Interviewer: How does a small protein grip a surface that mixes greasy side chains, charges and the backbone of an exposed strand? That is the problem posed by this Knr4/Smi1-like domain-containing protein from Streptomyces.

The target sequence: MWIDLVSSLSADVKFGGPGCEEEMRAAEAVLGHPLPAALKDFWRLADGAHDEDGFAVVCSVGEVMGRNLEFRSSAAFRDLYMPFDPLLLFGESAGGDLFACVVKPQRPDVFVWDHENDSRRWAANDLEDYLRRRLGDDPEWYARW

The starting minibinder: MEDLELLSKPFDENDDSDDDDDNYYIFLFKNPNGERLLFPVPADEIDPDMSDAEIVSEYLERRR

Structure prediction before any mutation:
């Protein structure tokens, strides 16, 4: 179970209440593509999970919808960054970077968007691996370069 | 000088909807450290017949 995994990794994560299928379908309609199955399984159990500093380990469905719509449609971002449309941003680092999966086509692996240089670097094999790293002993594992 | 190896040119294939402006190429590179990097780009901004080297060069130019 996703909640059991996260709780085993950290006692300080705050979970949202169970998400609903209608909210997920609304987000899919707004974003124009299916949401990843692993994230929907997570959201059915908890609508987001935030660390003790308030950063999203996994964004709520509402946070995903709002952030991805903004990142995909912002005129200011269009001039600064490569497109975000094929990515679904779903997680946050303490350093301002964002975690995403590819949704066009869908992939199970997780990439990190580096806000300083706009790179989209591979970070984890799948959602479970991401959670183990993000809540593990070295939560900046993605920055080792 | 960063030596990038192009790993794949996956097409972003839309459903058969009426919206035809959602096409993206998503290129995957590998650098000498083994890091995998994504380059998403609108299909109308890049020539799909470019060589691997030209695609890498386009990425580096946009990245600065």
């Amino acid at each position: 179970m996703w909640i059991d995994l996260v709780s085993s990794l950290s006692a300080d994560v705050k979970f949202g209440g169970p998400g609903c299928e209608e909210e997920m379908r609304a987000a899919e309609a707004v974003l124009g593509h299916p949401l990843p199955a692993a994230l929907k399984d997570f959201w059915r159990l908890a609508d987001g999970a935030h660390d003790e500093d308030g950063f999203a380990v996994v964004c709520s469905v509402g946070e995903v919808m709002g952030r991805n719509l903004e990142f995909r449609s912002s005129a200011a971002f269009r001039d600064l960054y490569m497109p975000f449309d094929p990515l679904l941003l779903f997680g946050e680092s303490a350093g301002g970077d964002l975690f995403a999966c590819v949704v066009k086509p869908q992939r199970p692996d997780v990439f990190v968007w580096d806000h300083e240089n706009d790179s989209r670097r591979w970070a984890a094999n799948d959602l479970e691996d991401y959670l183990r790293r993000r809540l593990g002993d070295d939560p900046e594992w993605y920055a080792r370069w | 000088m960063e030596d990038l190896e192009l790993l794949s040119k996956p097409f972003d294939e839309n459903d058969d909807s009426d919206d035809d402006d959602d096409n993206y190429y998503i290129f995957l590179f590998k650098n000498p450290n083994g890091e995998r990097l994504l380059f998403p780009v609108p299909a109308d901004e890049i020539d799909p017949d470019m060589s691997d080297a030209e695609i890498v060069s386009e990425y580096l130019e946009r990245r600065r």

Designer: All structures and binding outcomes here come from computation, and none is measured. The binder has 64 residues, so any higher number belongs to the target. Binder Arg36 and Leu38 pair their backbones with target Trp122 and Arg120. Leu38 also rests against Val102 and Phe111, while Tyr24, Phe39 and Pro40 meet the target loop from Met82 to Pro86.

Interviewer: What happens in the first round, with D19S, N31D and E35Q?

Designer: Predicted binding is stronger, and this becomes the parent sequence. Glu35 only grazes target Arg121, whereas Gln35 lies against it and hydrogen-bonds to the Trp122 backbone. An amide can donate a hydrogen bond where a carboxylate cannot. Positions 19 and 31 make no steady contact, so Gln35 is the likeliest contributor, though it isn't tested alone.

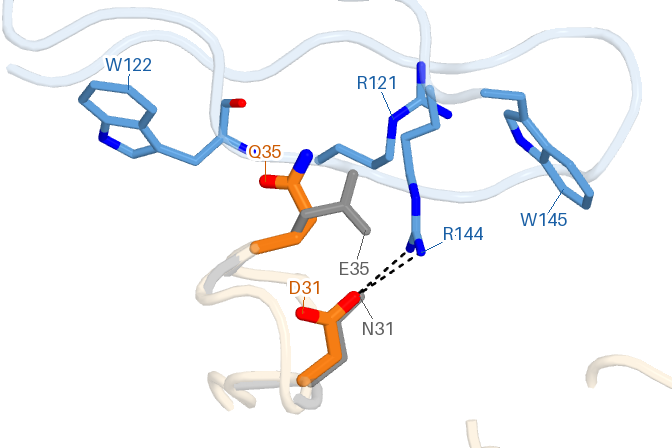
E35Q and N31D with target Arg121, Trp122, Arg144 and Trp145, showing old side chains in gray, new ones in orange and the target's in blue. These views use one predicted model apiece and draw its polar contacts as dashes; only those that persist from model to model count as bonds in the text.

Interviewer: What about L37M with L38E?

Designer: Predicted binding is far weaker, so both are dropped. The leucines cover target Arg121, Val102 and Phe111, but their replacements yield no trustworthy pose to inspect. Burying a glutamate's charge against nonpolar side chains is a plausible cost.

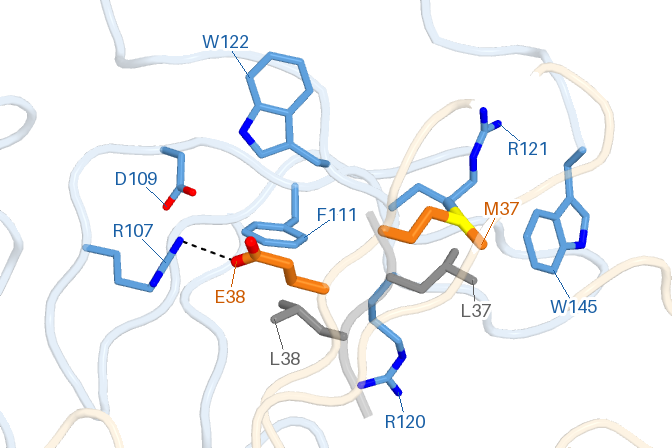
L38E and L37M with target Arg107, Asp109, Phe111, Arg120, Arg121, Trp122 and Trp145.

Interviewer: And N33D with R63Q?

Designer: The parent stays, because predicted binding is much weaker. Arg63 hydrogen-bonds to the target's Asn117 backbone and touches Ser119, while Gln63 holds nothing steadily, and neither residue at 33 engages. Gln35 also loses its hydrogen bond and Tyr59 leaves Met82, suggesting a wider loosening.

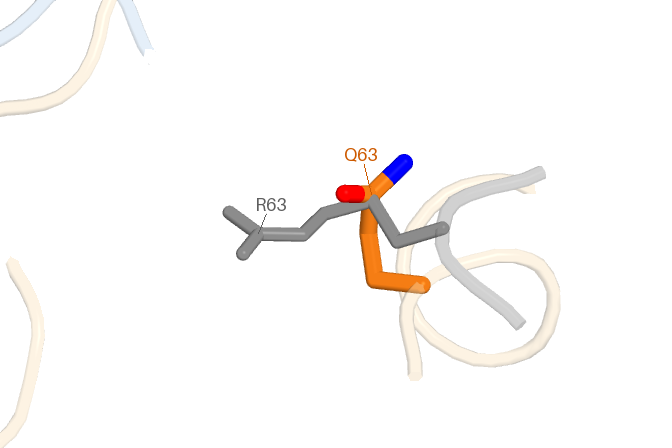
R63Q, with the old binder laid onto the new pose and no target residue near enough to draw.

Interviewer: How do S8E, P40V and R63M fare?

Designer: They give stronger predicted binding and are all carried forward. Glu8 forms a salt bridge with target Arg107, where serine has no steady contact. Val40 keeps Met82 and Pro86, trading Arg120 for Pro83. Met63 exchanges arginine's contacts for packing on Met82 and Asp118. Leu38 slips off Val102, but the charge pair and the added nonpolar contact with the loop may outweigh that.

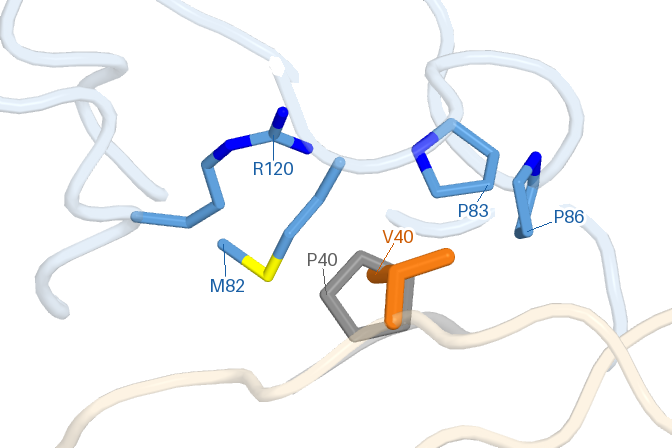
P40V with target Met82, Pro83, Pro86 and Arg120.

Interviewer: What comes of E8Q, D21E and Y24K?

Designer: Predicted binding is weaker, and the swaps are discarded. Lys24 forms a salt bridge with target Asp85 but gives up tyrosine's contact with Pro86. Neutral Gln8 loses the Arg107 bridge, and Glu21, like the aspartate, only skims the target. The new charge pair apparently cannot repay the losses.

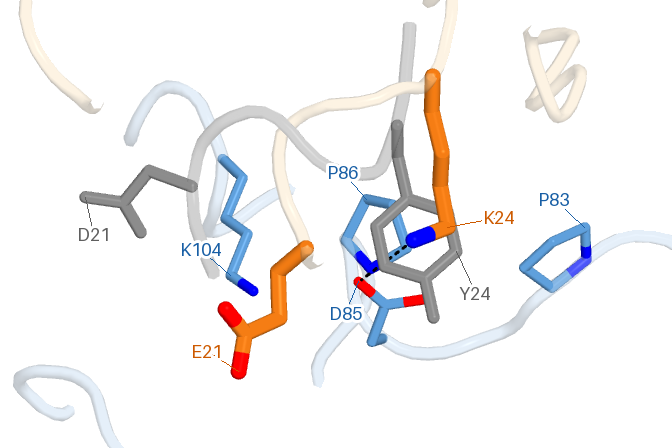
Y24K and D21E with target Pro83, Asp85, Pro86 and Lys104.

Interviewer: And D3G with I26V?

Designer: This pair becomes the new parent, with stronger predicted binding. Val26 touches target Pro86 just as isoleucine does, and position 3 has no steady contact either way. Leu38 regains Val102. The smaller valine may let the surfaces settle together, but the contacts explain little here.

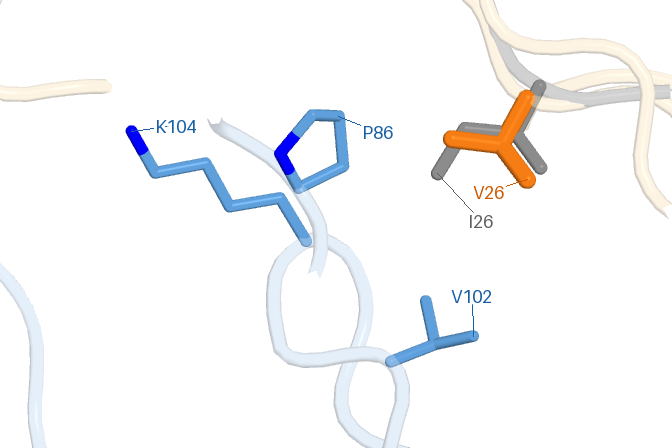
I26V with target Pro86, Val102 and Lys104.

Interviewer: What do Y24F and E58V do?

Designer: Predicted binding is essentially unchanged, so the parent stands. Phe24 still covers target Pro83, Asp85 and Pro86, without the hydroxyl's hydrogen bond to Asp85. Position 58 remains unengaged, and Val40 leaves Met82. I infer that the ring at 24 matters more than its hydroxyl.

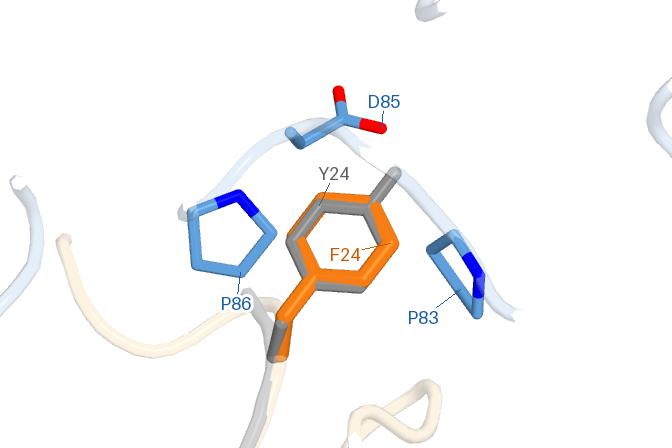
Y24F with target Pro83, Asp85 and Pro86.

Interviewer: How about D31E and L37Q?

Designer: Weaker predicted binding leaves the parent in place. Leu37 lies against target Arg121 and Trp145, whereas Gln37 turns to Ser119 and hydrogen-bonds to the Arg120 backbone. Gln35's hydrogen bond disappears, and position 31 stays out of contact. The new polar bond seems a poor exchange for leucine's packing.

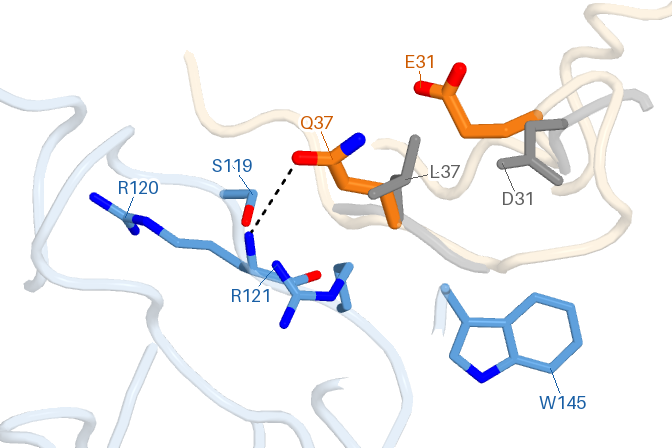
L37Q and D31E with target Ser119, Arg120, Arg121 and Trp145.

Interviewer: What follows from R36E, P42E and Y59E?

Designer: Predicted binding is far weaker, and none is kept. Glu36 preserves the pairing with target Trp122 but brings negative charge near Asp109. Glu42 still touches Pro83 and adds a salt bridge to Arg78, and Glu59 still touches Met82. However, the Glu8 bridge and Gln35 hydrogen bond vanish. Repulsion may contribute, since the target also carries acids.

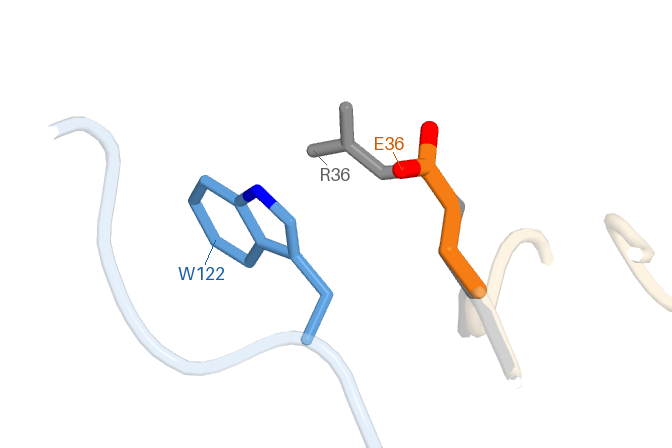
R36E with target Trp122.

Interviewer: And E8P, L37I and V41S?

Designer: These are set aside, with much weaker predicted binding. Pro8 cannot bridge to target Arg107. Ile37 loses Trp145 and merely brushes Arg120 and Arg121, while Gln35 loses Arg121 and its hydrogen bond. Position 41 grazes Pro83 either way. Isoleucine branches nearer the backbone than leucine, so shape may matter as well as greasiness.

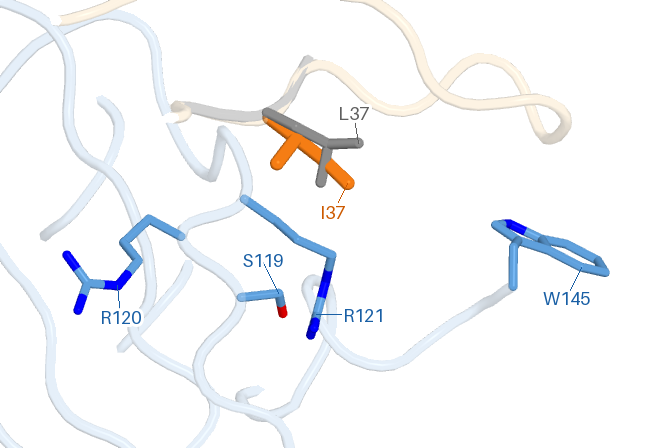
L37I with target Ser119, Arg120, Arg121 and Trp145.

Interviewer: What if Q35E, V40P and M63R restore those starting residues?

Designer: Predicted binding is weaker, so the parent holds. Glu35 gives up target Arg121, Trp145 and the Trp122 hydrogen bond for contact with Arg144. Pro40 loses Pro83. Arg63 leaves Met82 and hydrogen-bonds to the Asn117 and Asp118 backbones. This supports the parent's three residues as a group, without separating them.

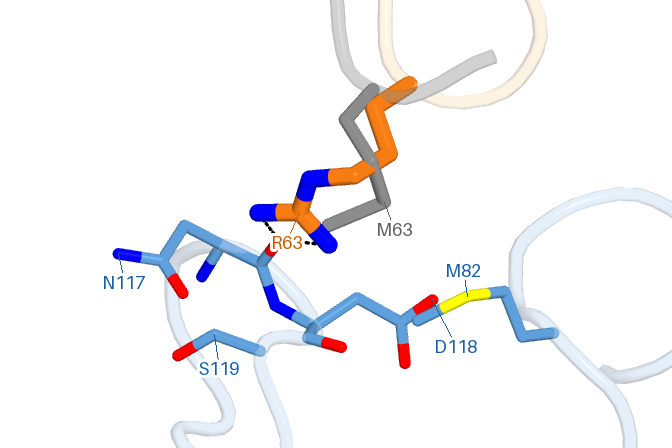
M63R with target Met82, Asn117, Asp118 and Ser119.

Interviewer: What is the result of V26W, L28Y and L38Y?

Designer: Far weaker predicted binding rules them out. Tyr38 keeps leucine's contacts, adds target Pro86 and Leu87, and hydrogen-bonds to the Lys104 backbone. Tyr28 adds Arg107 to Phe111. But Trp26 shifts from Pro86 to Pro105, and both Val40 and Met63 leave Met82. Three larger rings may crowd the interface despite touching more.

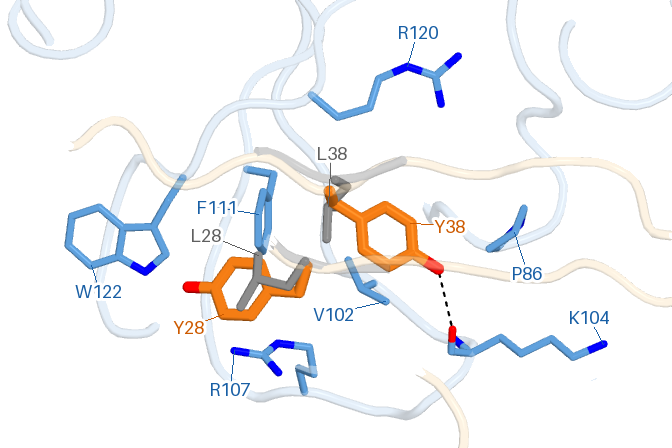
L38Y and L28Y with target Pro86, Val102, Lys104, Arg107, Phe111, Arg120 and Trp122.

Interviewer: How do E8R, L38I and F39P turn out?

Designer: Predicted binding is much weaker, and the parent remains. Ile38 keeps leucine's contacts, but Pro39 has little of phenylalanine's hold on target Met82. Proline also lacks a backbone NH and may distort the strand. Arg8 abandons Arg107 for Lys104, and a new bridge from binder Asp22 to Lys104 doesn't rescue the design.

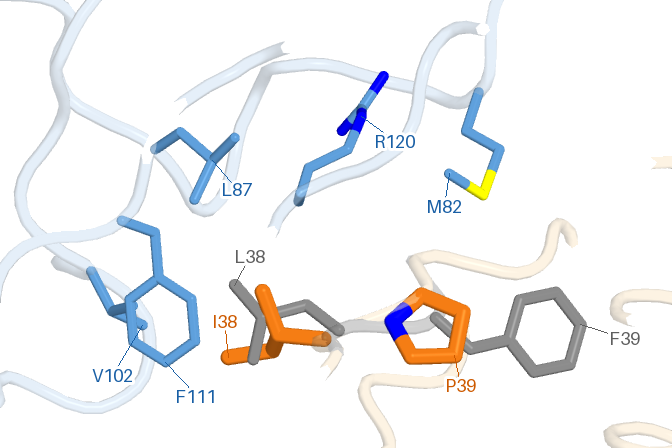
L38I and F39P with target Met82, Leu87, Val102, Phe111 and Arg120.

Interviewer: And E8R with L28R and L37T?

Designer: They are dropped too, as predicted binding is far weaker. Arg28 loses target Phe111 and sits near the like-charged Arg107, which again lacks its partner at position 8. The shorter Thr37 loses Trp145 and scarcely reaches Arg121. Repulsion and lost packing could both contribute.

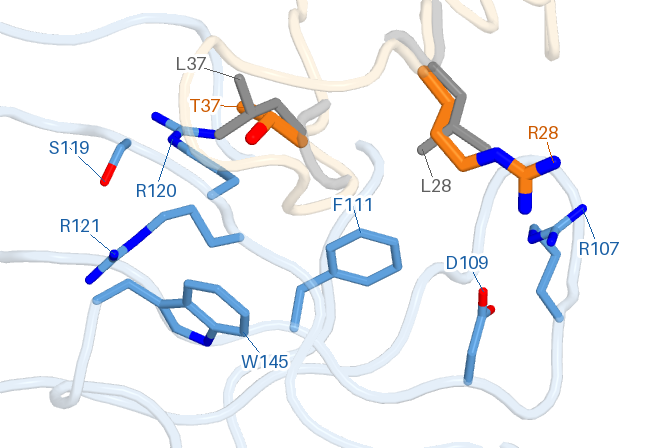
L37T and L28R with target Arg107, Asp109, Phe111, Ser119, Arg120, Arg121 and Trp145.

Interviewer: What about F39L and P42E?

Designer: The parent is retained, since predicted binding is much weaker. Leu39 still touches target Met82 and Glu42 still touches Pro83, so the local contacts don't explain it. Elsewhere the Glu8 bridge, the Gln35 hydrogen bond and Tyr24's contact with Pro86 disappear. The original residues may help position the binder.

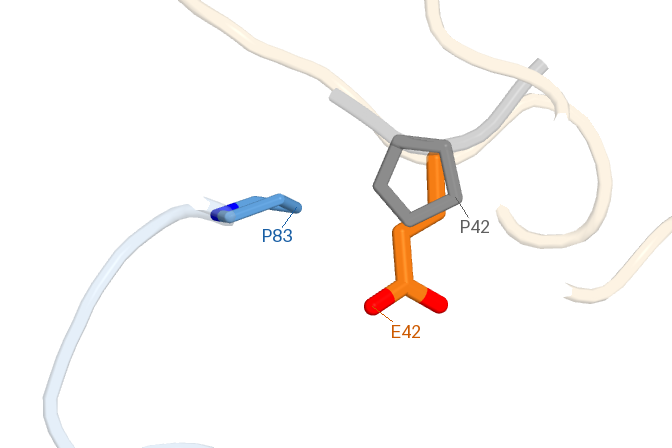
P42E with target Pro83.

Interviewer: And Q35T, R36M and V41A?

Designer: Predicted binding is weaker, and the swaps aren't adopted. Thr35 keeps target Arg121 but loses Trp145 and the Trp122 hydrogen bond, perhaps for lack of reach. Met36 preserves arginine's contacts with Trp122, and Ala41 grazes Pro83 as valine does. Val40 also leaves Met82.

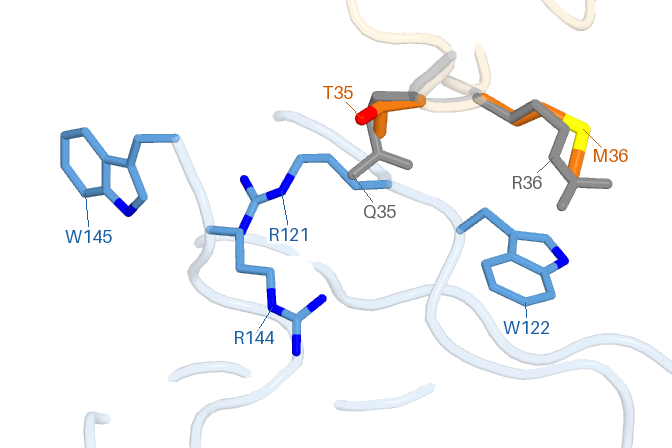
R36M and Q35T with target Arg121, Trp122, Arg144 and Trp145.

Interviewer: Which design comes out best overall?

Designer: The parent from round six, carrying D3G, S8E, D19S, I26V, N31D, E35Q, P40V and R63M. Its predicted binding is far stronger than the start's, and its interface is modelled with confidence.

Its sequence: MEGLELLEKPFDENDDSDSDDDNYYVFLFKDPNGQRLLFVVPADEIDPDMSDAEIVSEYLERMR

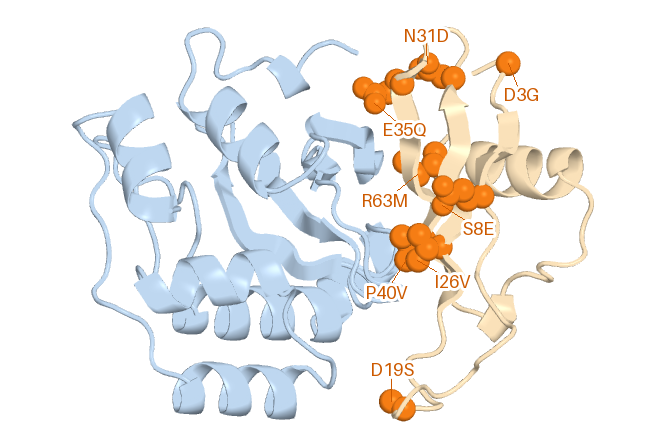
The whole final complex, with the target pale blue, the binder pale orange and side chains that differ from the start as orange spheres.

Interviewer: So what does this target want from a binder?

Designer: The predictions favor a strand that pairs with target Arg120 and Trp122 through binder positions 38 and 36. They favor leucines at 28, 37 and 38 against Phe111, Arg121, Trp145 and Val102, an amide at 35 for the Trp122 backbone, and an acid at 8 facing Arg107. The loop from Met82 to Pro86 suits largely nonpolar cover: an aromatic ring at 24, valines at 26 and 40, Phe39, Pro42, Tyr59 and Met63.

Most swaps come in groups, so individual preferences remain inferences. The predictions argue against charge at 28 or 38, acids at 36 or 42, polar or beta-branched residues at 37, proline at 39, and crowding the center with large rings.